# A nanobody against bacterial diadenosine polyphosphate hydrolase

Target, diadenosine polyphosphate hydrolase: MNCPFCKINNVILETPLFKVIRDKYPVAPGHTLIIPKRHAVTYFDLTGEEVDELWTMVGEIKVGLDNEFEPDGYNVGFNVGETAGQTVMHCHIHIIPRYSGDMEDPRGGVRGVIPDKQKY

Starting nanobody, numbered sequentially along its chain: QVQLVESGGGSVQAGGSLRLSCAASGVTFGRKTTGWFRQAPGKQREFVAAIFRRLYLKYYADSVKGRFTITRDNAKNTMYLQMDSLKPEDTAVYYCNAKDDGGRRGKDEYWGQGTQVTVSS

Co-folded model of the target and the binder:
């Protein structure tokens, strides 16, 4: 099995349940992935304990990103299944720092997963 | 009143080591995200390392990762920064910081007065 997220060596930090890395193909400075050590395929395959720790980690990693990069906002999310754009079948949660001016009109946020429907 | 007092700064040659301490009164470090920032002459203050409030995880800036180690003794209400393999680029005033993570409108952020670290080549 050659899962790229099962064997990660360059971690920012690590807990018993998760590893944290910078995204190899960042969309913005500080783009960060939280990845369970267990090979769970999607967010919905996580245990209750994993889910609880994940969201505590999101909050604390946000503070670390605030300290290091001083972003103006964030998008946080994950993809489930190929139809939603999941390409690595090992669960990973994106934390994407956002900076004023990084997009001409960011209104709608995550609605932009379907670009023609981002604005409403 | 809250007071954060840094100590342990000084001059050292490149490749050397220093250990900074930050003793706190009026605030409980074990209930805060605490860390170190630094400011070199002519530059903006930059983040160095932190220990998070809830999970106590350690987070380092890339420039110091592998060379610096942050620790905290909650019983002594004191935080430390062990700085190894020092480079001239590490020359700066180092500041101790404590804060809430801001998730509930917490606005308490505290800074020390700073301690000078000078690394000569």
């Amino acid at each position: 099995m050659n899962c790229p997220f099962c064997k990660i060596n360059n971690v920012i930090l690590e807990t018993p349940l998760f590893k944290v890395i910078r995204d190899k193909y960042p969309v913005a400075p500080g783009h960060t992935l939280i990845i369970p050590k267990r090979h769970a395929v999607t967010y919905f395959d996580l245990t209750g304990e994993e889910v609880d720790e994940l969201w505590t980690m999101v909050g604390e990693i946000k503070v670390g990103l605030d300290n290091e990069f001083e972003p103006d906002g964030y998008n946080v999310g994950f993809n489930v299944g190929e139809t939603a754009g999941q390409t690595v079948m090992h669960c990973h949660i994106h934390i994407i720092p956002r900076y004023s001016g990084d997009m001409e009109d960011p209104r709608g946020g995550v609605r932009g997963v379907i670009p023609d429907k981002q604005k409403y | 009143q809250v007071q954060l007092v840094e100590s342990g700064g000084g001059s050292v040659q490149a490749g050397g080591s220093l250990r900074l301490s930050c003793a706190a009164s009026g605030v409980t470090f074990g209930r805060k995200t605490t860390g170190w920032f630094r400011q070199a002459p002519g530059k903006q203050r930059e983040f160095v390392a932190a220990i998070f409030r809830r999970l106590y995880l350690k987070y380092y800036a890339d420039s110091v990762k592998g060379r610096f180690t942050i620790t905290r003794d909650n019983a002594k209400n004191t935080m430390y920064l062990q700085m190894d393999s020092l480079k001239p680029e590490d020359t700066a005033v180092y500041y101790c910081n404590a804060k809430d993570d801001g998730g509930r409108r917490g606005k308490d952020e505290y800074w020390g007065q700073g301690t000078q670290v000078t690394v000569s080549s």

All structures and effects described here are computational predictions, and none has been confirmed by experiment.

## CDR2 and the target helix from Glu60 to Glu68

Round 1 makes the substitution Y59H in the binder's CDR2. Tyr59 rests against the target's Ile12, Gly64 and Glu68 and forms hydrogen bonds with its Arg22 and Glu68. The change is predicted to be strongly deleterious, and the starting design remains the template. The variant cannot be placed reliably on the target. Histidine is aromatic and polar, but probably too short to link strand and helix residues as tyrosine does.

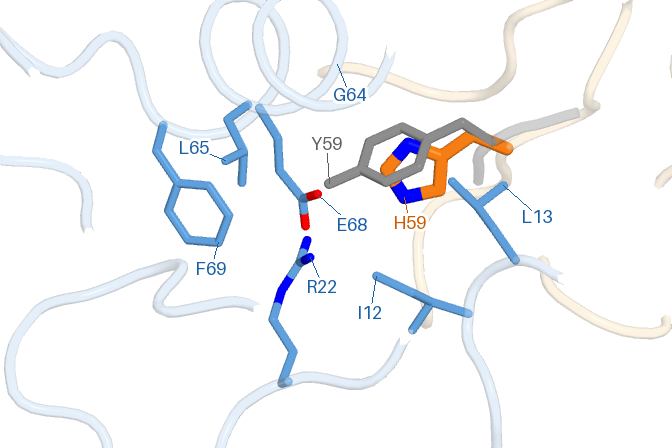
Y59H, with the old side chain in gray, the new one in orange, and target residues including Ile12, Arg22 and Glu68 in blue. Each close-up shows one of several predicted models, with close polar atoms joined by dashes; the discussion ignores those that don't recur across predictions.

Round 2 pairs F52L in CDR2 with G106S in CDR3. Phe52 lies against the target's Glu60 and Gly64, while Gly106 has no consistent contact. The pair is predicted to be beneficial, and the variant becomes the template. Leu52 keeps the contact with Glu60 but gives up Gly64, and Ser106 finds no lasting partner. A smaller side chain might sit more easily against the helix, or serine might restrain CDR3, but this round cannot separate the two.

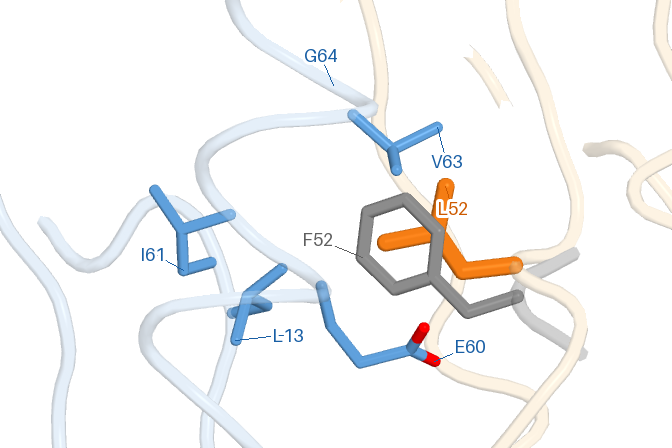
F52L beside the target's Glu60, Val63 and Gly64.

Round 3 tries Y59V, replacing the ring that meets the target's Ile12, Gly64 and Glu68 and the hydroxyl available to Arg22 and Glu68. The predicted effect is strongly deleterious, so the template stands. No dependable binding arrangement emerges. Valine is hydrophobic but short, and its side chain cannot form hydrogen bonds, which suggests that a small nonpolar group is not enough here.

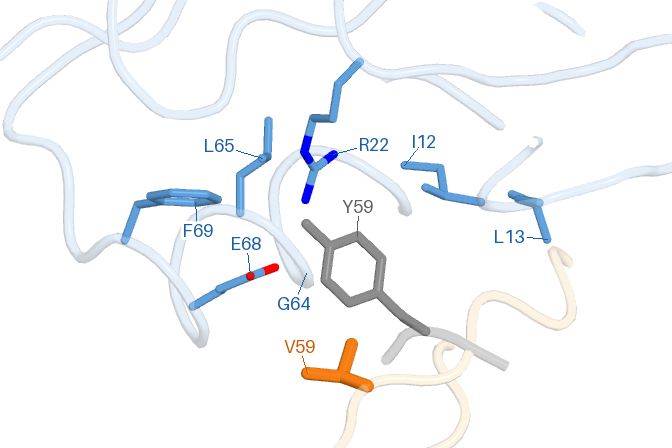
Y59V among the target's Ile12, Arg22, Gly64 and Glu68.

## CDR3 near the target's Lys62

Round 4 introduces G103A and R104A into CDR3. Gly103 only grazes the target's Lys62, and Arg104 makes no persistent contact. Together they are predicted to be highly deleterious, and neither is kept. The binder's position becomes uncertain, a loss that the sparse contacts do not explain. The loop may need a backbone shape open only to glycine, or the arginine's charge may help near an acidic surface.

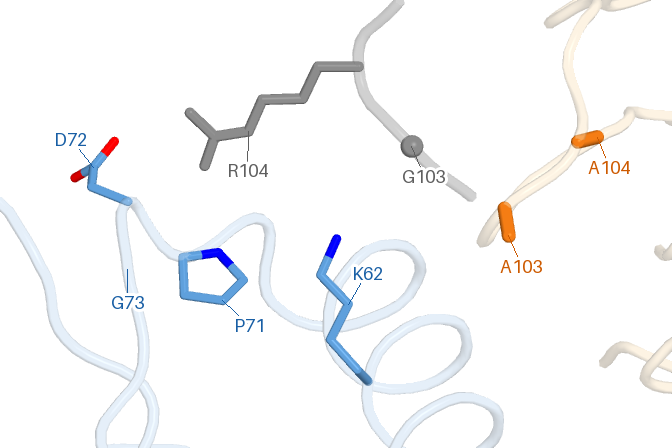
G103A and R104A overlaid on the template's pose, with the target's Lys62, Pro71 and Asp72.

## The contacts around the target's Glu60 and Glu68

Round 5 combines R53K and R54S in CDR2. Arg53 brushes the target's Glu60, while Arg54 lies against that residue and makes a backbone hydrogen bond to it. The outcome is predicted to be strongly deleterious, and the template is unchanged. The variant has no well-defined placement. Backbone bonds can in principle survive a substitution, so the cause may be a shift in loop shape or the loss of a positive charge near Glu60. Neither substitution can be blamed alone.

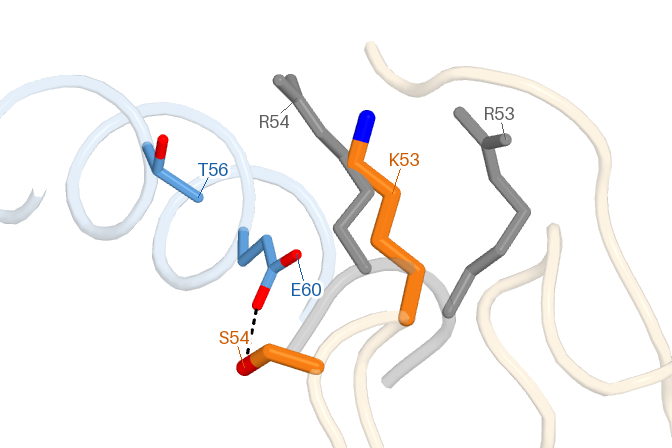
R53K and R54S next to the target's Thr56 and Glu60.

Round 6 makes the single substitution L52H, where the binder's leucine leans on the target's Glu60. Histidine is predicted to be severely deleterious and is not adopted. The modelled complex is too uncertain to show new contacts. Since both phenylalanine and leucine are accommodated, the likely problem is polarity more than size: a histidine covered by the helix may lack hydrogen-bond partners.

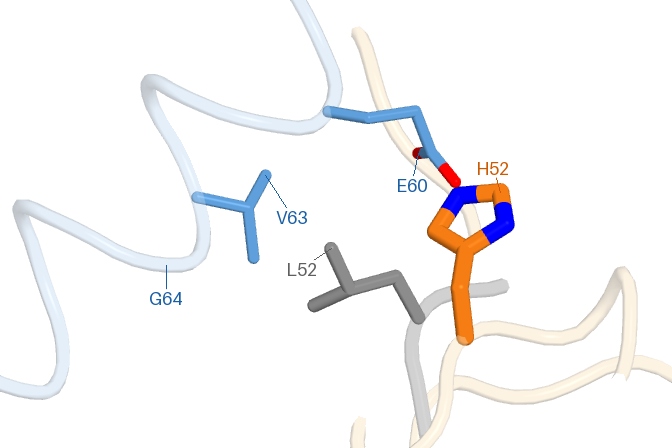
L52H overlaid on the template's pose, facing the target's Glu60, Val63 and Gly64.

Round 7 brings together L52P, R54L and L55V. All three original residues touch the target's Glu60, Arg54 and Leu55 make backbone hydrogen bonds to it, and Leu55 also reaches the target's Thr56 and Met57. The set is predicted to be strongly deleterious and is dropped. No reliable complex results. Proline and a β-branched valine both restrict the backbone and could distort the loop around Glu60, though the lost arginine may also contribute.

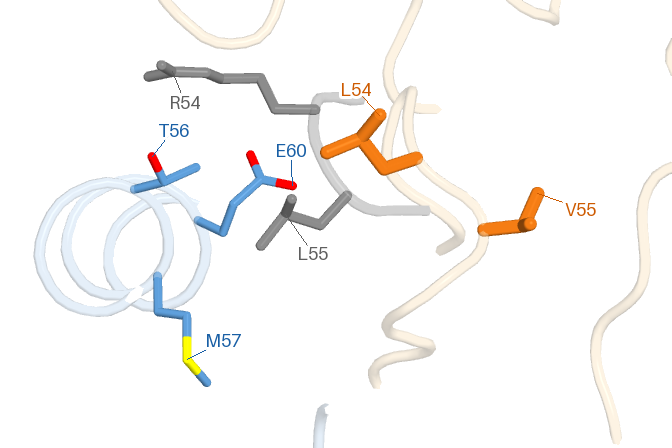
R54L and L55V overlaid on the template's pose, near the target's Thr56, Met57 and Glu60.

Round 8 applies R54N, Y59R and R104M. In the template, Arg54 engages the target's Glu60, Tyr59 spans its Ile12, Arg22, Gly64 and Glu68, and Arg104 has no regular partner. A large deleterious effect is predicted, and the template stays. The variant's contacts cannot be assigned. Losing Tyr59 is a plausible cause given rounds 1 and 3, and an arginine there, although complementary to Glu68, would bring a like charge toward the target's Arg22.

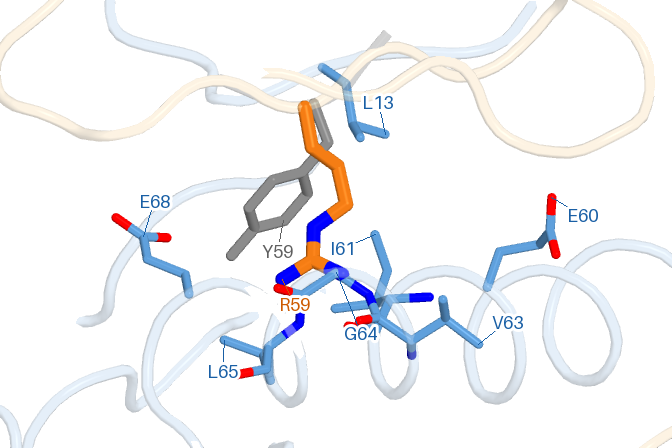
Y59R overlaid on the template's pose, with the target's Leu13, Gly64 and Glu68.

Round 9 joins T33Y in CDR1 to Y59D and R104M. Thr33 lightly contacts the target's Val63 and Asn67, Tyr59 bonds to its Arg22 and Glu68, and Arg104 lacks a stable contact. This combination is predicted to be strongly deleterious and is discarded. The binder finds no convincing position. Aspartate removes the ring and would put a negative charge near Glu68, a likely liability, although the other substitutions are not tested separately.

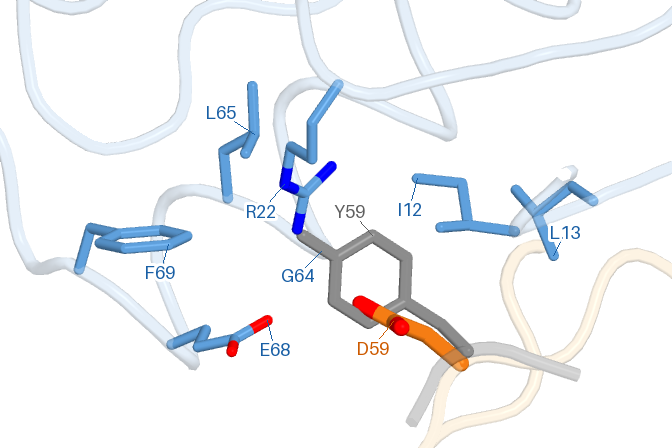
Y59D among the target's Ile12, Arg22, Gly64 and Glu68.

Round 10 makes L52F, restoring the starting residue where leucine contacts the target's Glu60. The reversal is predicted to be neutral, and the template keeps Leu52. Phe52 again touches both Glu60 and Gly64, while the binder's Lys65 loses its packing against the target's Ile12 and its hydrogen bond to that residue's backbone. Either hydrophobic residue seems to serve. Because Ser106 is still present, the gain in round 2 may owe something to G106S.

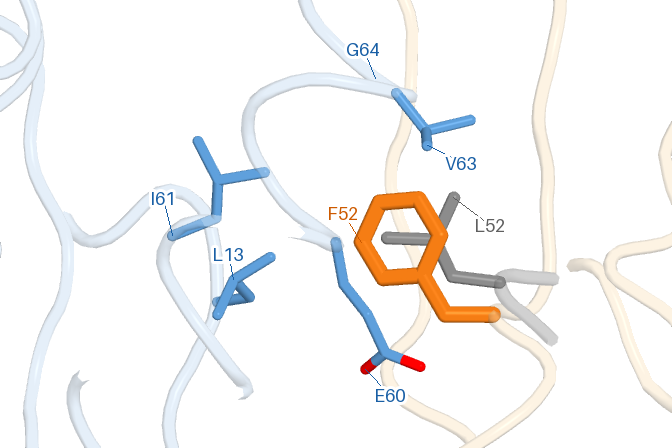
L52F beside the target's Glu60, Val63 and Gly64.

## The rim of the interface in CDR2 and CDR1

Round 11 introduces K58P in CDR2, where the lysine makes only glancing contact with the target's Ile12 and Leu13. Proline is predicted to be beneficial and enters the template. Pro58 itself just skims Leu13, but the contacts around it shift. The binder's Arg53 gains a backbone hydrogen bond to the target's Glu60, while its Leu55 and Leu57 lose contact with the target's Thr56 and Thr15, respectively, and its Lys65 loses the bond to the Ile12 backbone. Proline may stiffen CDR2 in a shape that suits Glu60.

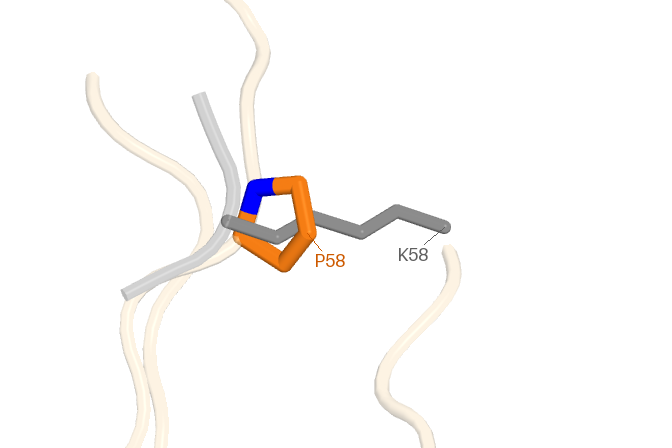
K58P, with no target residue near enough to be drawn.

Round 12 tests K32L at a CDR1 position with no sustained target contact. The prediction is neutral, and the template retains Lys32. Leu32 does not engage the target either, which probably explains why exchanging a charge for a hydrophobic group matters so little.

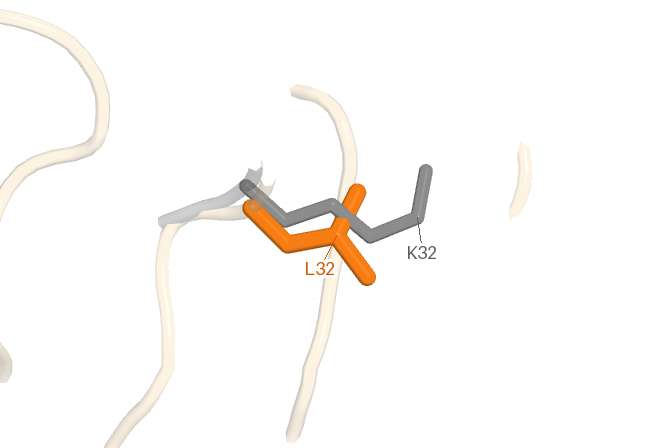
K32L, with no target residue within drawing distance.

## CDR2 and CDR3 along the target helix from Thr56

Round 13 combines L52H, R54K and Y59T. Leu52 now touches the target's Glu60 and Val63, Arg54 contacts and hydrogen-bonds to its Thr56 and Glu60, and Tyr59 still bridges its Arg22 and Glu68. The trio is predicted to be strongly deleterious, leaving the template as it is. No trustworthy placement is found. L52H was already damaging alone, and threonine lacks tyrosine's reach, so the result says little about lysine at position 54.

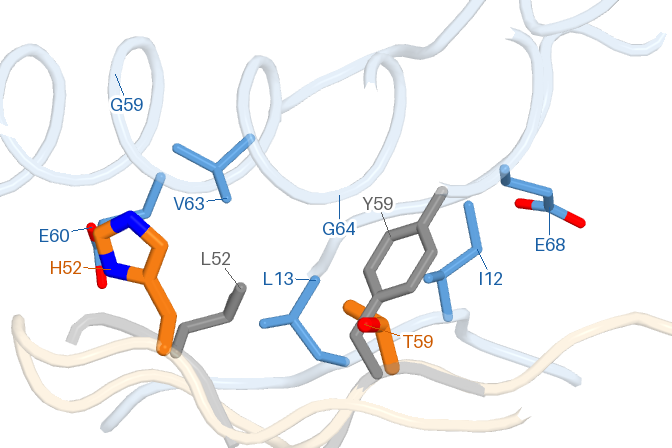
L52H and Y59T overlaid on the template's pose, with the target's Ile12, Glu60, Val63 and Glu68.

Round 14 makes R53F, L55P and D101N. Arg53 and Leu55 both form backbone hydrogen bonds to the target's Glu60, Leu55 also rests on its Met57, and Asp101 in CDR3 lies against its Val63. These substitutions are predicted to be highly deleterious and are not carried forward. The binding geometry is left unresolved. Proline has no amide hydrogen to offer a carboxylate, making L55P a reasonable suspect, though its effect is not isolated.

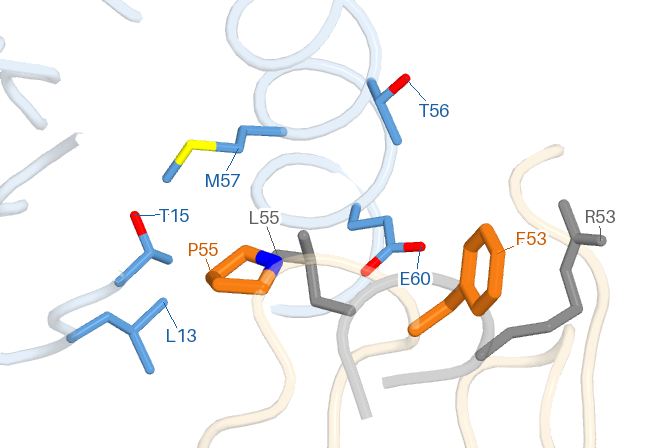
R53F and L55P near the target's Thr56, Met57 and Glu60.

Round 15 takes R54L on its own. Arg54 lies against the target's Thr56 and Glu60, with a hydrogen bond to the former and a backbone hydrogen bond to the latter. Leucine is predicted to be deleterious, so the template keeps arginine. Leu54 preserves the packing and the backbone bond but loses the hydrogen bond to Thr56. Nearby, the binder's Leu55 trades the target's Met57 for Thr56, and its Leu57 regains the target's Thr15. Arginine's polar, positive tip probably suits this acidic stretch better than a hydrocarbon does.

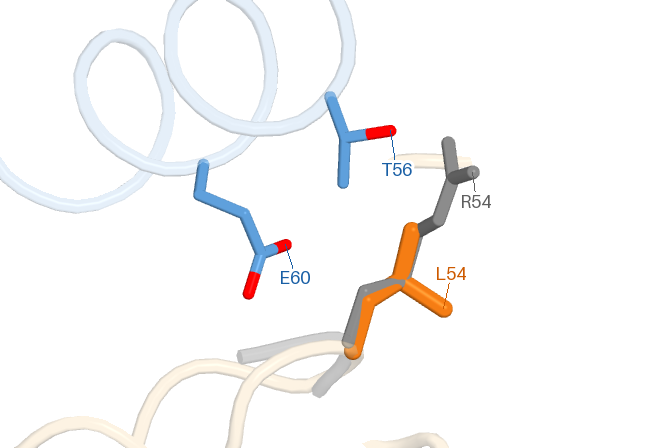
R54L next to the target's Thr56 and Glu60.

Round 16 introduces Y56D in CDR2 with G102D and K107R in CDR3. None of the three original residues contacts the target consistently. The combination is predicted to be beneficial and becomes the template. Asp102 lightly meets the target's Gly59, Glu60 and Val63, while Asp56 and Arg107 have no lasting partners. The binder's Asp101 also comes close to the like-charged target Asp66. These contacts do not explain the gain, and no single substitution can be credited.

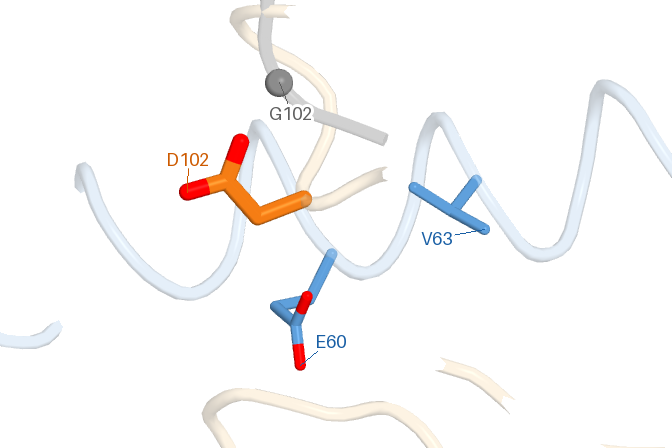
G102D beside the target's Glu60 and Val63.

## The interface as a whole

The best design comes from round 16 and carries F52L, Y56D, K58P, G102D, G106S and K107R. Together these are predicted to be strongly beneficial relative to the start, and the interface is modelled with confidence.

Final nanobody: QVQLVESGGGSVQAGGSLRLSCAASGVTFGRKTTGWFRQAPGKQREFVAAILRRLDLPYYADSVKGRFTITRDNAKNTMYLQMDSLKPEDTAVYYCNAKDDDGRRSRDEYWGQGTQVTVSS

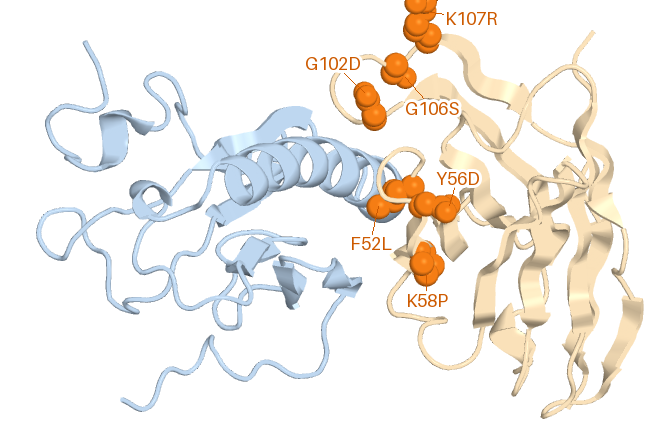
The whole final complex, with the target in pale blue, the binder in pale orange, and side chains that differ from the start as orange spheres.

The predictions favor a binder that holds the target helix at two places. At the target's Glu68, they favor tyrosine at binder position 59, which packs against the target's Ile12 and Gly64 and hydrogen-bonds to its Arg22 and Glu68. At the target's Glu60, they favor backbone hydrogen bonds from binder residues 53 to 55, supported by leucine or phenylalanine at 52, arginine over leucine at 54, and proline at 58. The binder's Phe37, Phe47 and Lys99 also meet the target's Asn67, but no round varies them.

The predictions argue against replacing Tyr59, placing histidine at 52, or changing Gly103 and Arg104 together to alanine. Proline at 52 or 55 also looks unfavorable, although it appears only in combinations. The room for change lies mostly at the margins, at binder positions such as 32, 56, 102, 106 and 107, while Tyr59 and the CDR2 backbone around the target's Glu60 are best preserved.